# Editing a minibinder against an ArsR family regulator

The target is an ArsR family transcriptional regulator from the TACK group.

Target sequence: MVSPVDEFIQRLGKLTDRWGWGESIGNIWGILLLSSEAITQDDLAEASSYSVALVSSSLSRLEDLGLVASVGRRGKKRLYRAVLSFIDALENFLTRFVDTELTPTVNLLSRRIYEIKEEKQRLNAGRILEEYKKAIAFLTYSVSFMKKHKDLRLDELQQVLQRVGV

Starting binder: MKELIRKLRKAKNPEEYLDAFLEFVARIPKVTASGDPEDQREITEFMDAFLEIQQKLDKEITKLKKKRKKKKKRQ

Here is the predicted structure of the unmutated complex.
Amino acid sequence: MVSPVDEFIQRLGKLTDRWGWGESIGNIWGILLLSSEAITQDDLAEASSYSVALVSSSLSRLEDLGLVASVGRRGKKRLYRAVLSFIDALENFLTRFVDTELTPTVNLLSRRIYEIKEEKQRLNAGRILEEYKKAIAFLTYSVSFMKKHKDLRLDELQQVLQRVGV
Amino acid sequence: MKELIRKLRKAKNPEEYLDAFLEFVARIPKVTASGDPEDQREITEFMDAFLEIQQKLDKEITKLKKKRKKKKKRQ
Repeated sequence: MVSPVDEFIQRLGKLTDRWGWGESIGNIWGILLLSSEAITQDDLAEASSYSVALVSSSLSRLEDLGLVASVGRRGKKRLYRAVLSFIDALENFLTRFVDTELTPTVNLLSRRIYEIKEEKQRLNAGRILEEYKKAIAFLTYSVSFMKKHKDLRLDELQQVLQRVGV
Repeated sequence: MKELIRKLRKAKNPEEYLDAFLEFVARIPKVTASGDPEDQREITEFMDAFLEIQQKLDKEITKLKKKRKKKKKRQ
């Protein structure tokens, strides 16, 4: 029987692998989310059985995404911790997702769609542009909604969901 | 994609609601790239349904926060 800790980490790794970031990103993120204290990259290498090099590159990526932060030192070595506010971590993730996965395509097509000579390709590019714009608007609004109400308690959220009929 | 809309409408708690949202986010690049018109309609349908629920939630939460402020002033 797989422990709940191992299953959580495994699920997070599969999620980040599905998103094209590789499984190691999610495994390291999961270890940090469940850690009771800030830990070094050597501690992470031991806990994950990954090389220090892979841990270092994974932490750099997680810091860029706003999912992990350096929060002090033990001697010369940095201590790392996952961003503890779920809403803050989700906001950072979705903002980065928009910026890395959606916005580059919108910028390319918005500026250069007229350079596509074949009419059918140009029409398809137009449809992609509109879908990505809608997705960006949707994600931006959803993040703003979550931030606006991040102080709501779980019991209050459940009460409101019942009134809305979800 | 029909599965996700059903999941959203059957959600009984915040966890199930969020799970549907995150699964939707993960699917956006793949479904858009497929070019299947039915998938694209279902993406739009999901986004519209989710936004409507969010707008209703925003209204109800705003009312709840107003009630909190009134109670604090009376005490």

All structures and binding effects here are predicted by computer, not measured in a laboratory.

## M to L at position 47

Problem: What happens when leucine replaces the binder's M47?

Solution: Computed binding goes down sharply. M47 rests against the target's K134 and F138, while the mutant cannot be placed reliably on the target. Branched leucine may fit less well here than a flexible, unbranched chain.

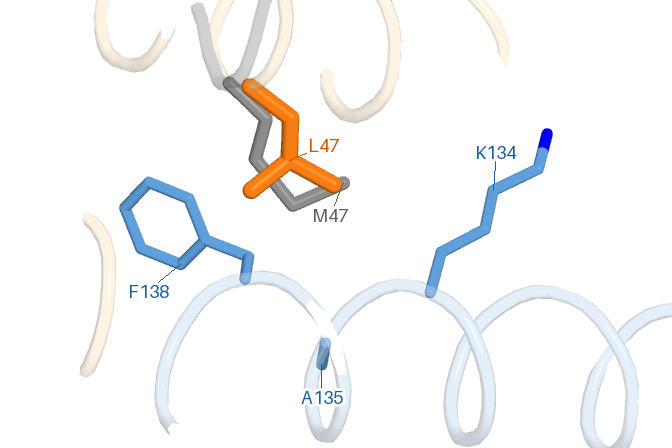
M to L at position 47, with the old side chain gray, the new one orange and target K134, A135 and F138 blue. In every panel, a dashed line is a polar contact in that particular model; some don't hold up in repeat predictions, and the text doesn't count them.

## Q to S at position 54

Problem: How does serine fare in place of the binder's Q54?

Solution: The mutant is expected to be a weaker binder. Q54 lies against target Y141, S142 and F145 and hydrogen-bonds to S142. The mutant's pose is uncertain, but serine is probably too short to fill this space.

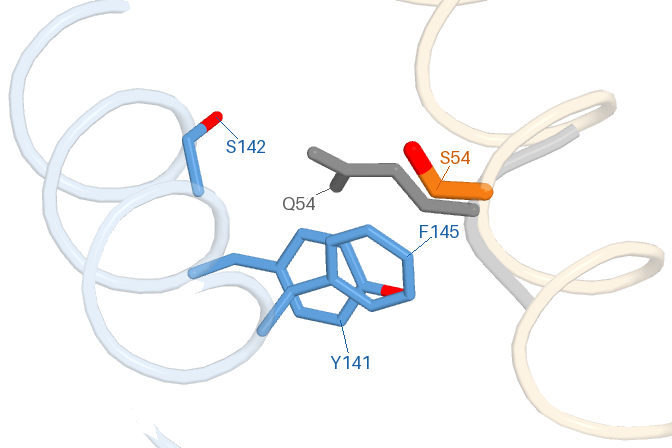
Q to S at position 54, beside target Y141, S142 and F145.

## R to K at position 68

Problem: Does it matter which positive residue the binder carries here?

Solution: Computed binding holds about level. Like arginine, lysine forms a salt bridge with target E156 and sits near the like charge of R153.

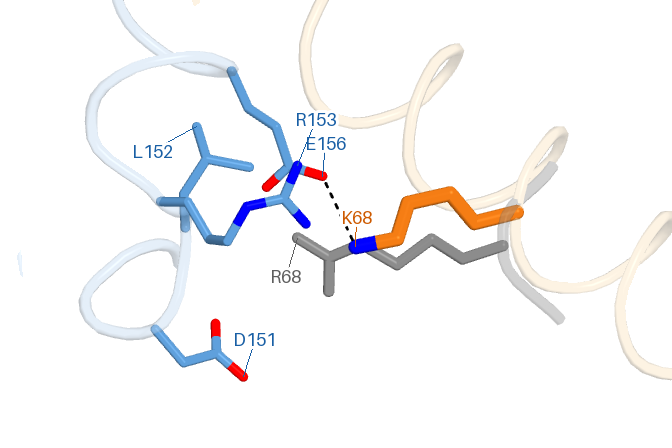
R to K at position 68, near target R153 and E156.

## L to W at position 51

Problem: What does a larger hydrophobic residue do at binder position 51?

Solution: Computed binding goes down. L51 touches target F138 and Y141, and tryptophan leaves the model without a dependable pose. Its double ring may be too bulky beside those aromatics.

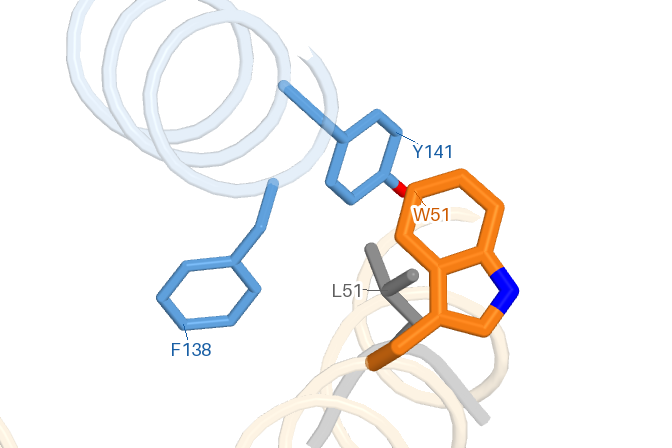
L to W at position 51, beside target F138 and Y141.

## Q to M at position 54

Problem: How does methionine compare with the binder's Q54?

Solution: This mutant is expected to be a much stronger binder and becomes the running best. M54 gives up the hydrogen bond to target S142 but still touches Y141, S142 and F145, and adds F138. A long nonpolar chain appears to suit this aromatic patch. Elsewhere, binder V25 gains contact with target F93, and binder T32 hydrogen-bonds to target Y132.

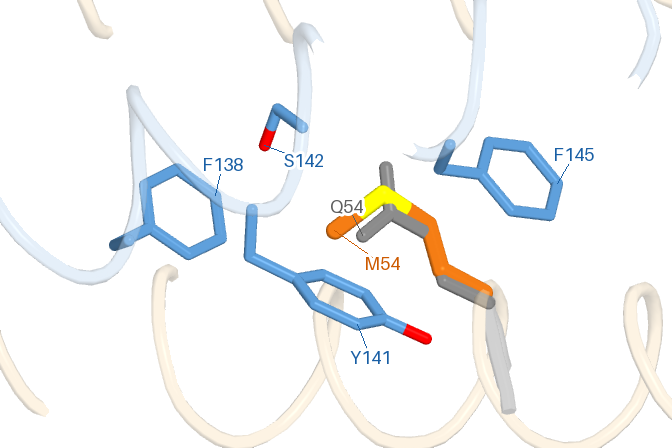
Q to M at position 54, among target F138, Y141, S142 and F145.

## D to Y at position 58

Problem: With M54 in place, what does tyrosine do at binder position 58?

Solution: Computed binding goes down steeply. D58 contacts target F145, forms a salt bridge with K148 and hydrogen-bonds to H149. Tyrosine only grazes them, and binder contacts with target L154 and V166 also disappear. Losing the charged anchor probably outweighs a new salt bridge between binder D19 and target R18.

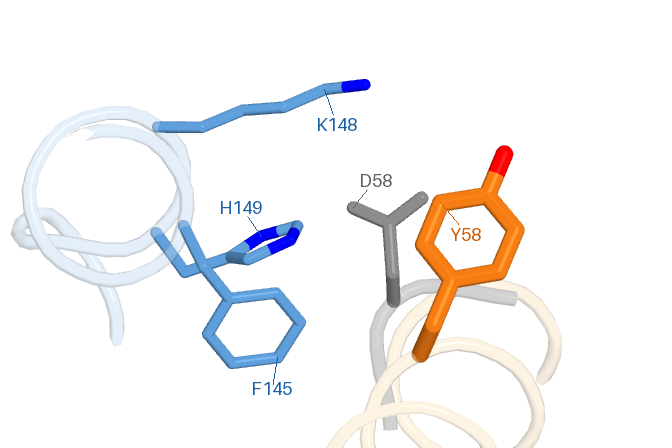
D to Y at position 58, beside target F145, K148 and H149.

## K to P at position 56

Problem: What follows from putting proline in the binder's third helix?

Solution: A weaker binder is expected. P56 touches target V164 as lysine does, but neighboring L57 loses that contact, and binder I28 shifts from target F97 to A135. Proline lacks the backbone hydrogen-bond donor a helix uses, so it may distort this one.

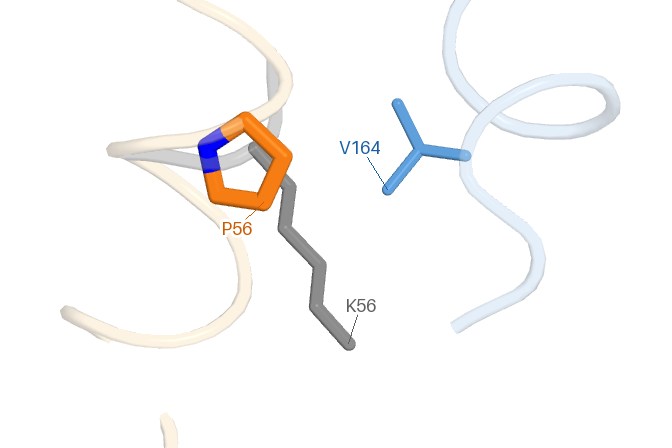
K to P at position 56, next to target V164.

## E to L at position 15

Problem: How does leucine fare in place of E15, in the binder's second helix?

Solution: Computed binding goes up, making this the running best. The residue's own contacts explain little: glutamate skims target L154, and leucine skims the target's L15. The benefit may be indirect, since binder D19 gains a salt bridge with target R18 and a hydrogen bond to W19, although binder K7 also nears the like charge of R18.

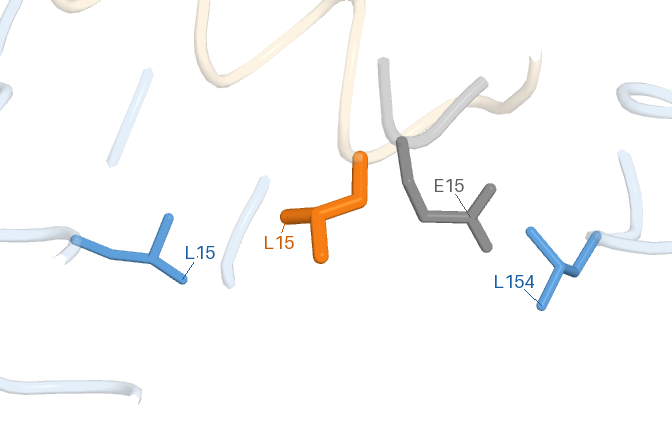
E to L at position 15, with the target's L15 and L154.

## A to F at position 26

Problem: With both M54 and L15 in the binder, what does phenylalanine do at position 26?

Solution: The mutant is expected to bind more weakly. Alanine lightly brushes target W19 and G20. Phenylalanine reaches target F93, but binder E23 loses contact with target R18, suggesting that the ring unsettles the local fit.

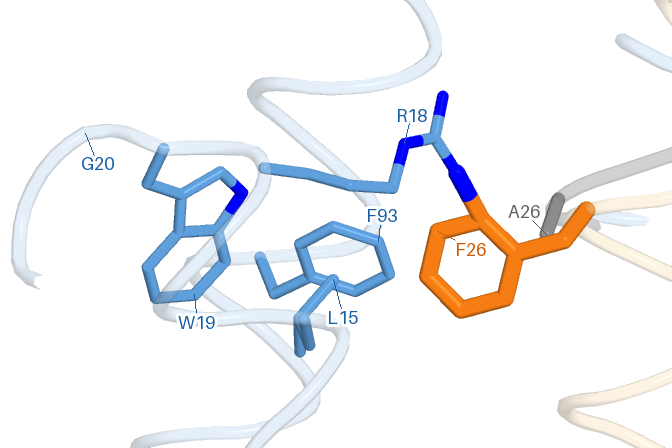
A to F at position 26, near target R18, W19, G20 and F93.

## D to E at position 19

Problem: What does lengthening the binder's D19 by one carbon do?

Solution: Computed binding goes down. D19 touches target L15 and bonds with R18 and W19. Glutamate trades all this for a salt bridge with target R11, while binder L22 and V25 lose target F93. Length seems to matter as well as charge.

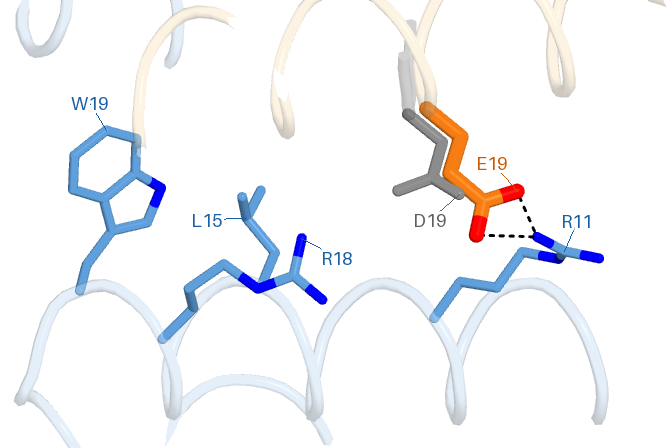
D to E at position 19, with target R11, L15, R18 and W19.

## M to Q at position 47

Problem: How does polar glutamine compare with the binder's M47?

Solution: Computed binding is essentially unchanged, and M47 stays. Glutamine keeps contact with target F138 while losing K134 and A135. Unlike leucine, it shares methionine's slender shape, which may explain the tolerance, though leucine was tested in an earlier design.

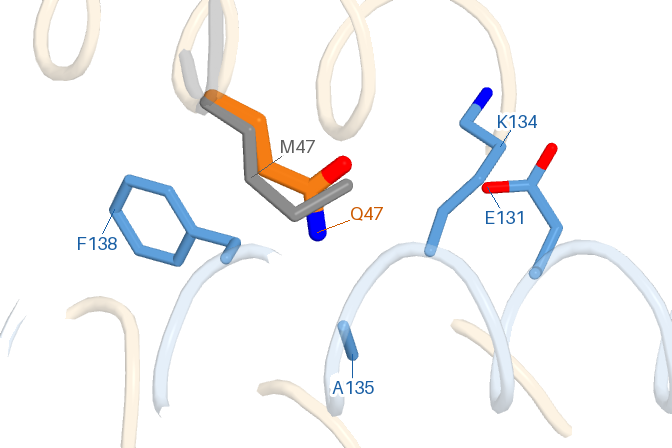
M to Q at position 47, beside target K134, A135 and F138.

## P to R at position 29

Problem: What happens when arginine replaces the binder's P29?

Solution: Expect a weaker binder. Proline sits against target F97, whereas arginine forms a salt bridge with target E101, and binder E23 loses target R18. The new charge pair apparently cannot repay the lost contacts.

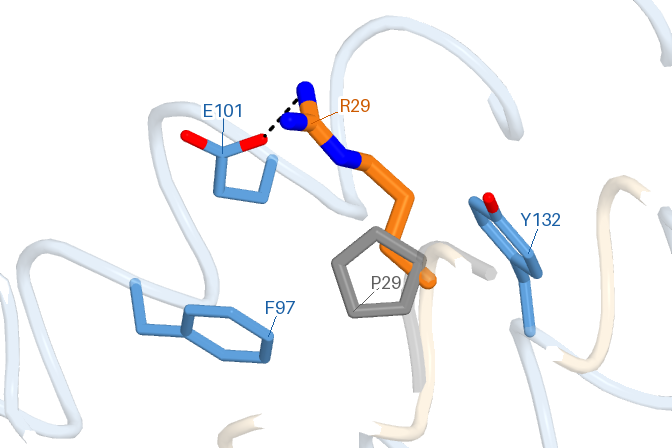
P to R at position 29, near target F97 and E101.

## T to G at position 44

Problem: What does removing the side chain of the binder's T44 do?

Solution: Computed binding hardly moves. Threonine only brushes target E131 and K134, so glycine, which makes no lasting contact, has little to lose.

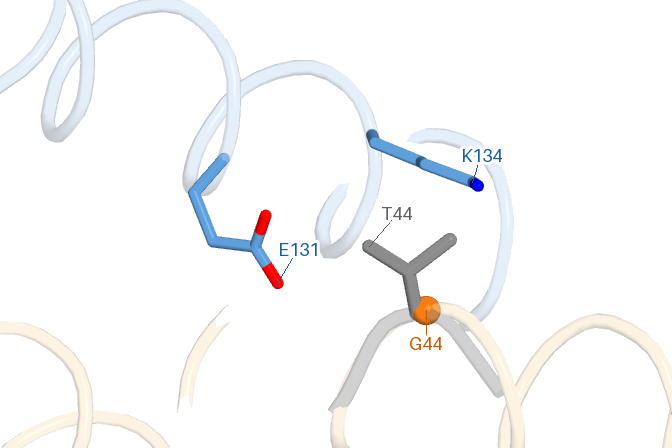
T to G at position 44, near target E131 and K134.

## T to Y at position 44

Problem: And what does tyrosine do at the same binder position?

Solution: Predicted binding again stays about the same, and T44 remains. Tyrosine makes fuller contact with target E131 and K134, and binder Q40 gains a hydrogen bond to E131. These charged, probably exposed residues seem to offer little reward.

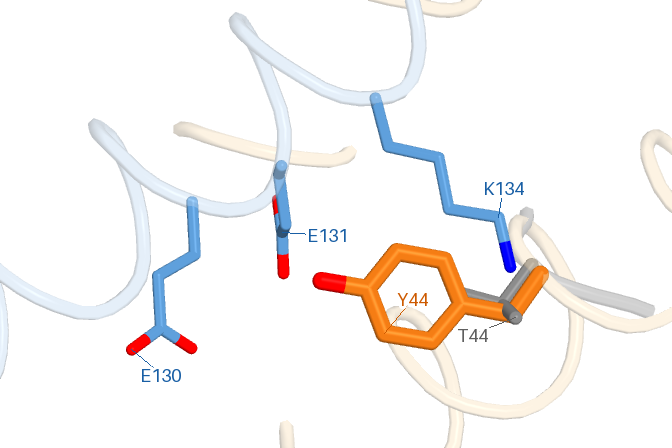
T to Y at position 44, beside target E130, E131 and K134.

## L to A at position 64

Problem: How does trimming the binder's L64 to alanine play out?

Solution: The mutant is expected to bind about as well, and L64 is kept. Leucine leans on target E156, while alanine just grazes R163. Binder K65 loses a hydrogen bond to the backbone of target K148, and binder E60 gains contact with target V164, so the changes may offset each other.

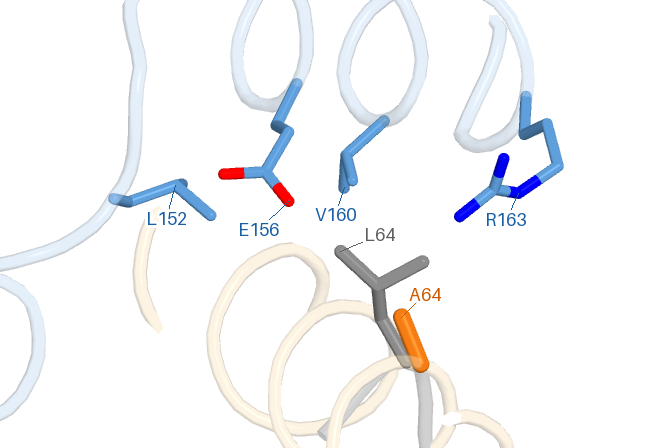
L to A at position 64, near target E156 and R163.

## The best design

The overall best carries Q to M at position 54 and E to L at position 15. It is expected to be a much stronger binder than the start, and its interface is modelled with confidence.

Final binder: MKELIRKLRKAKNPLEYLDAFLEFVARIPKVTASGDPEDQREITEFMDAFLEIMQKLDKEITKLKKKRKKKKKRQ

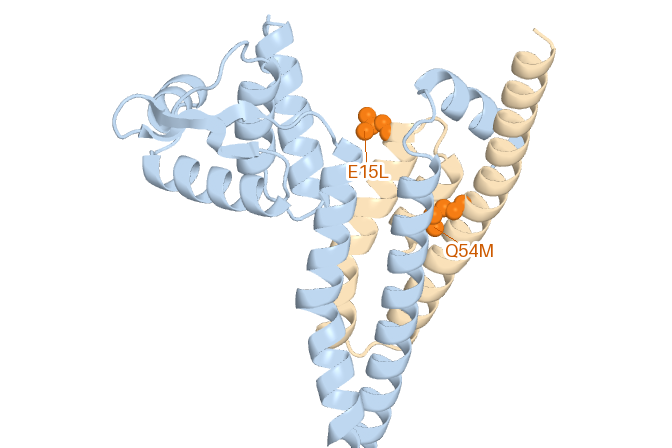
The final complex, with the target pale blue, the binder pale orange and the changed side chains as orange spheres.

## What this target wants

The predictions favor nonpolar coverage of the target's aromatic surfaces. Binder position 54 does best with long, flexible methionine against target F138, Y141, S142 and F145. Nearby, leucine is preferred to tryptophan at 51, and unbranched methionine or glutamine works at 47. Binder P29 covers target F97, while binder F21, L22, V25 and L57 make broad hydrophobic contacts, though these four were never varied.

The predictions also favor short acidic side chains at two binder sites: D58 for target K148 and H149, and D19 for target R18 and W19. Leucine beats glutamate at binder position 15, perhaps indirectly, while positions 44, 64 and 68 tolerate the changes tried.

The computed results argue against bulky rings at binder positions 26, 51 and 58, proline at 56, serine at 54, leucine at 47, and new salt bridges at 19 or 29 that come at the cost of existing contacts.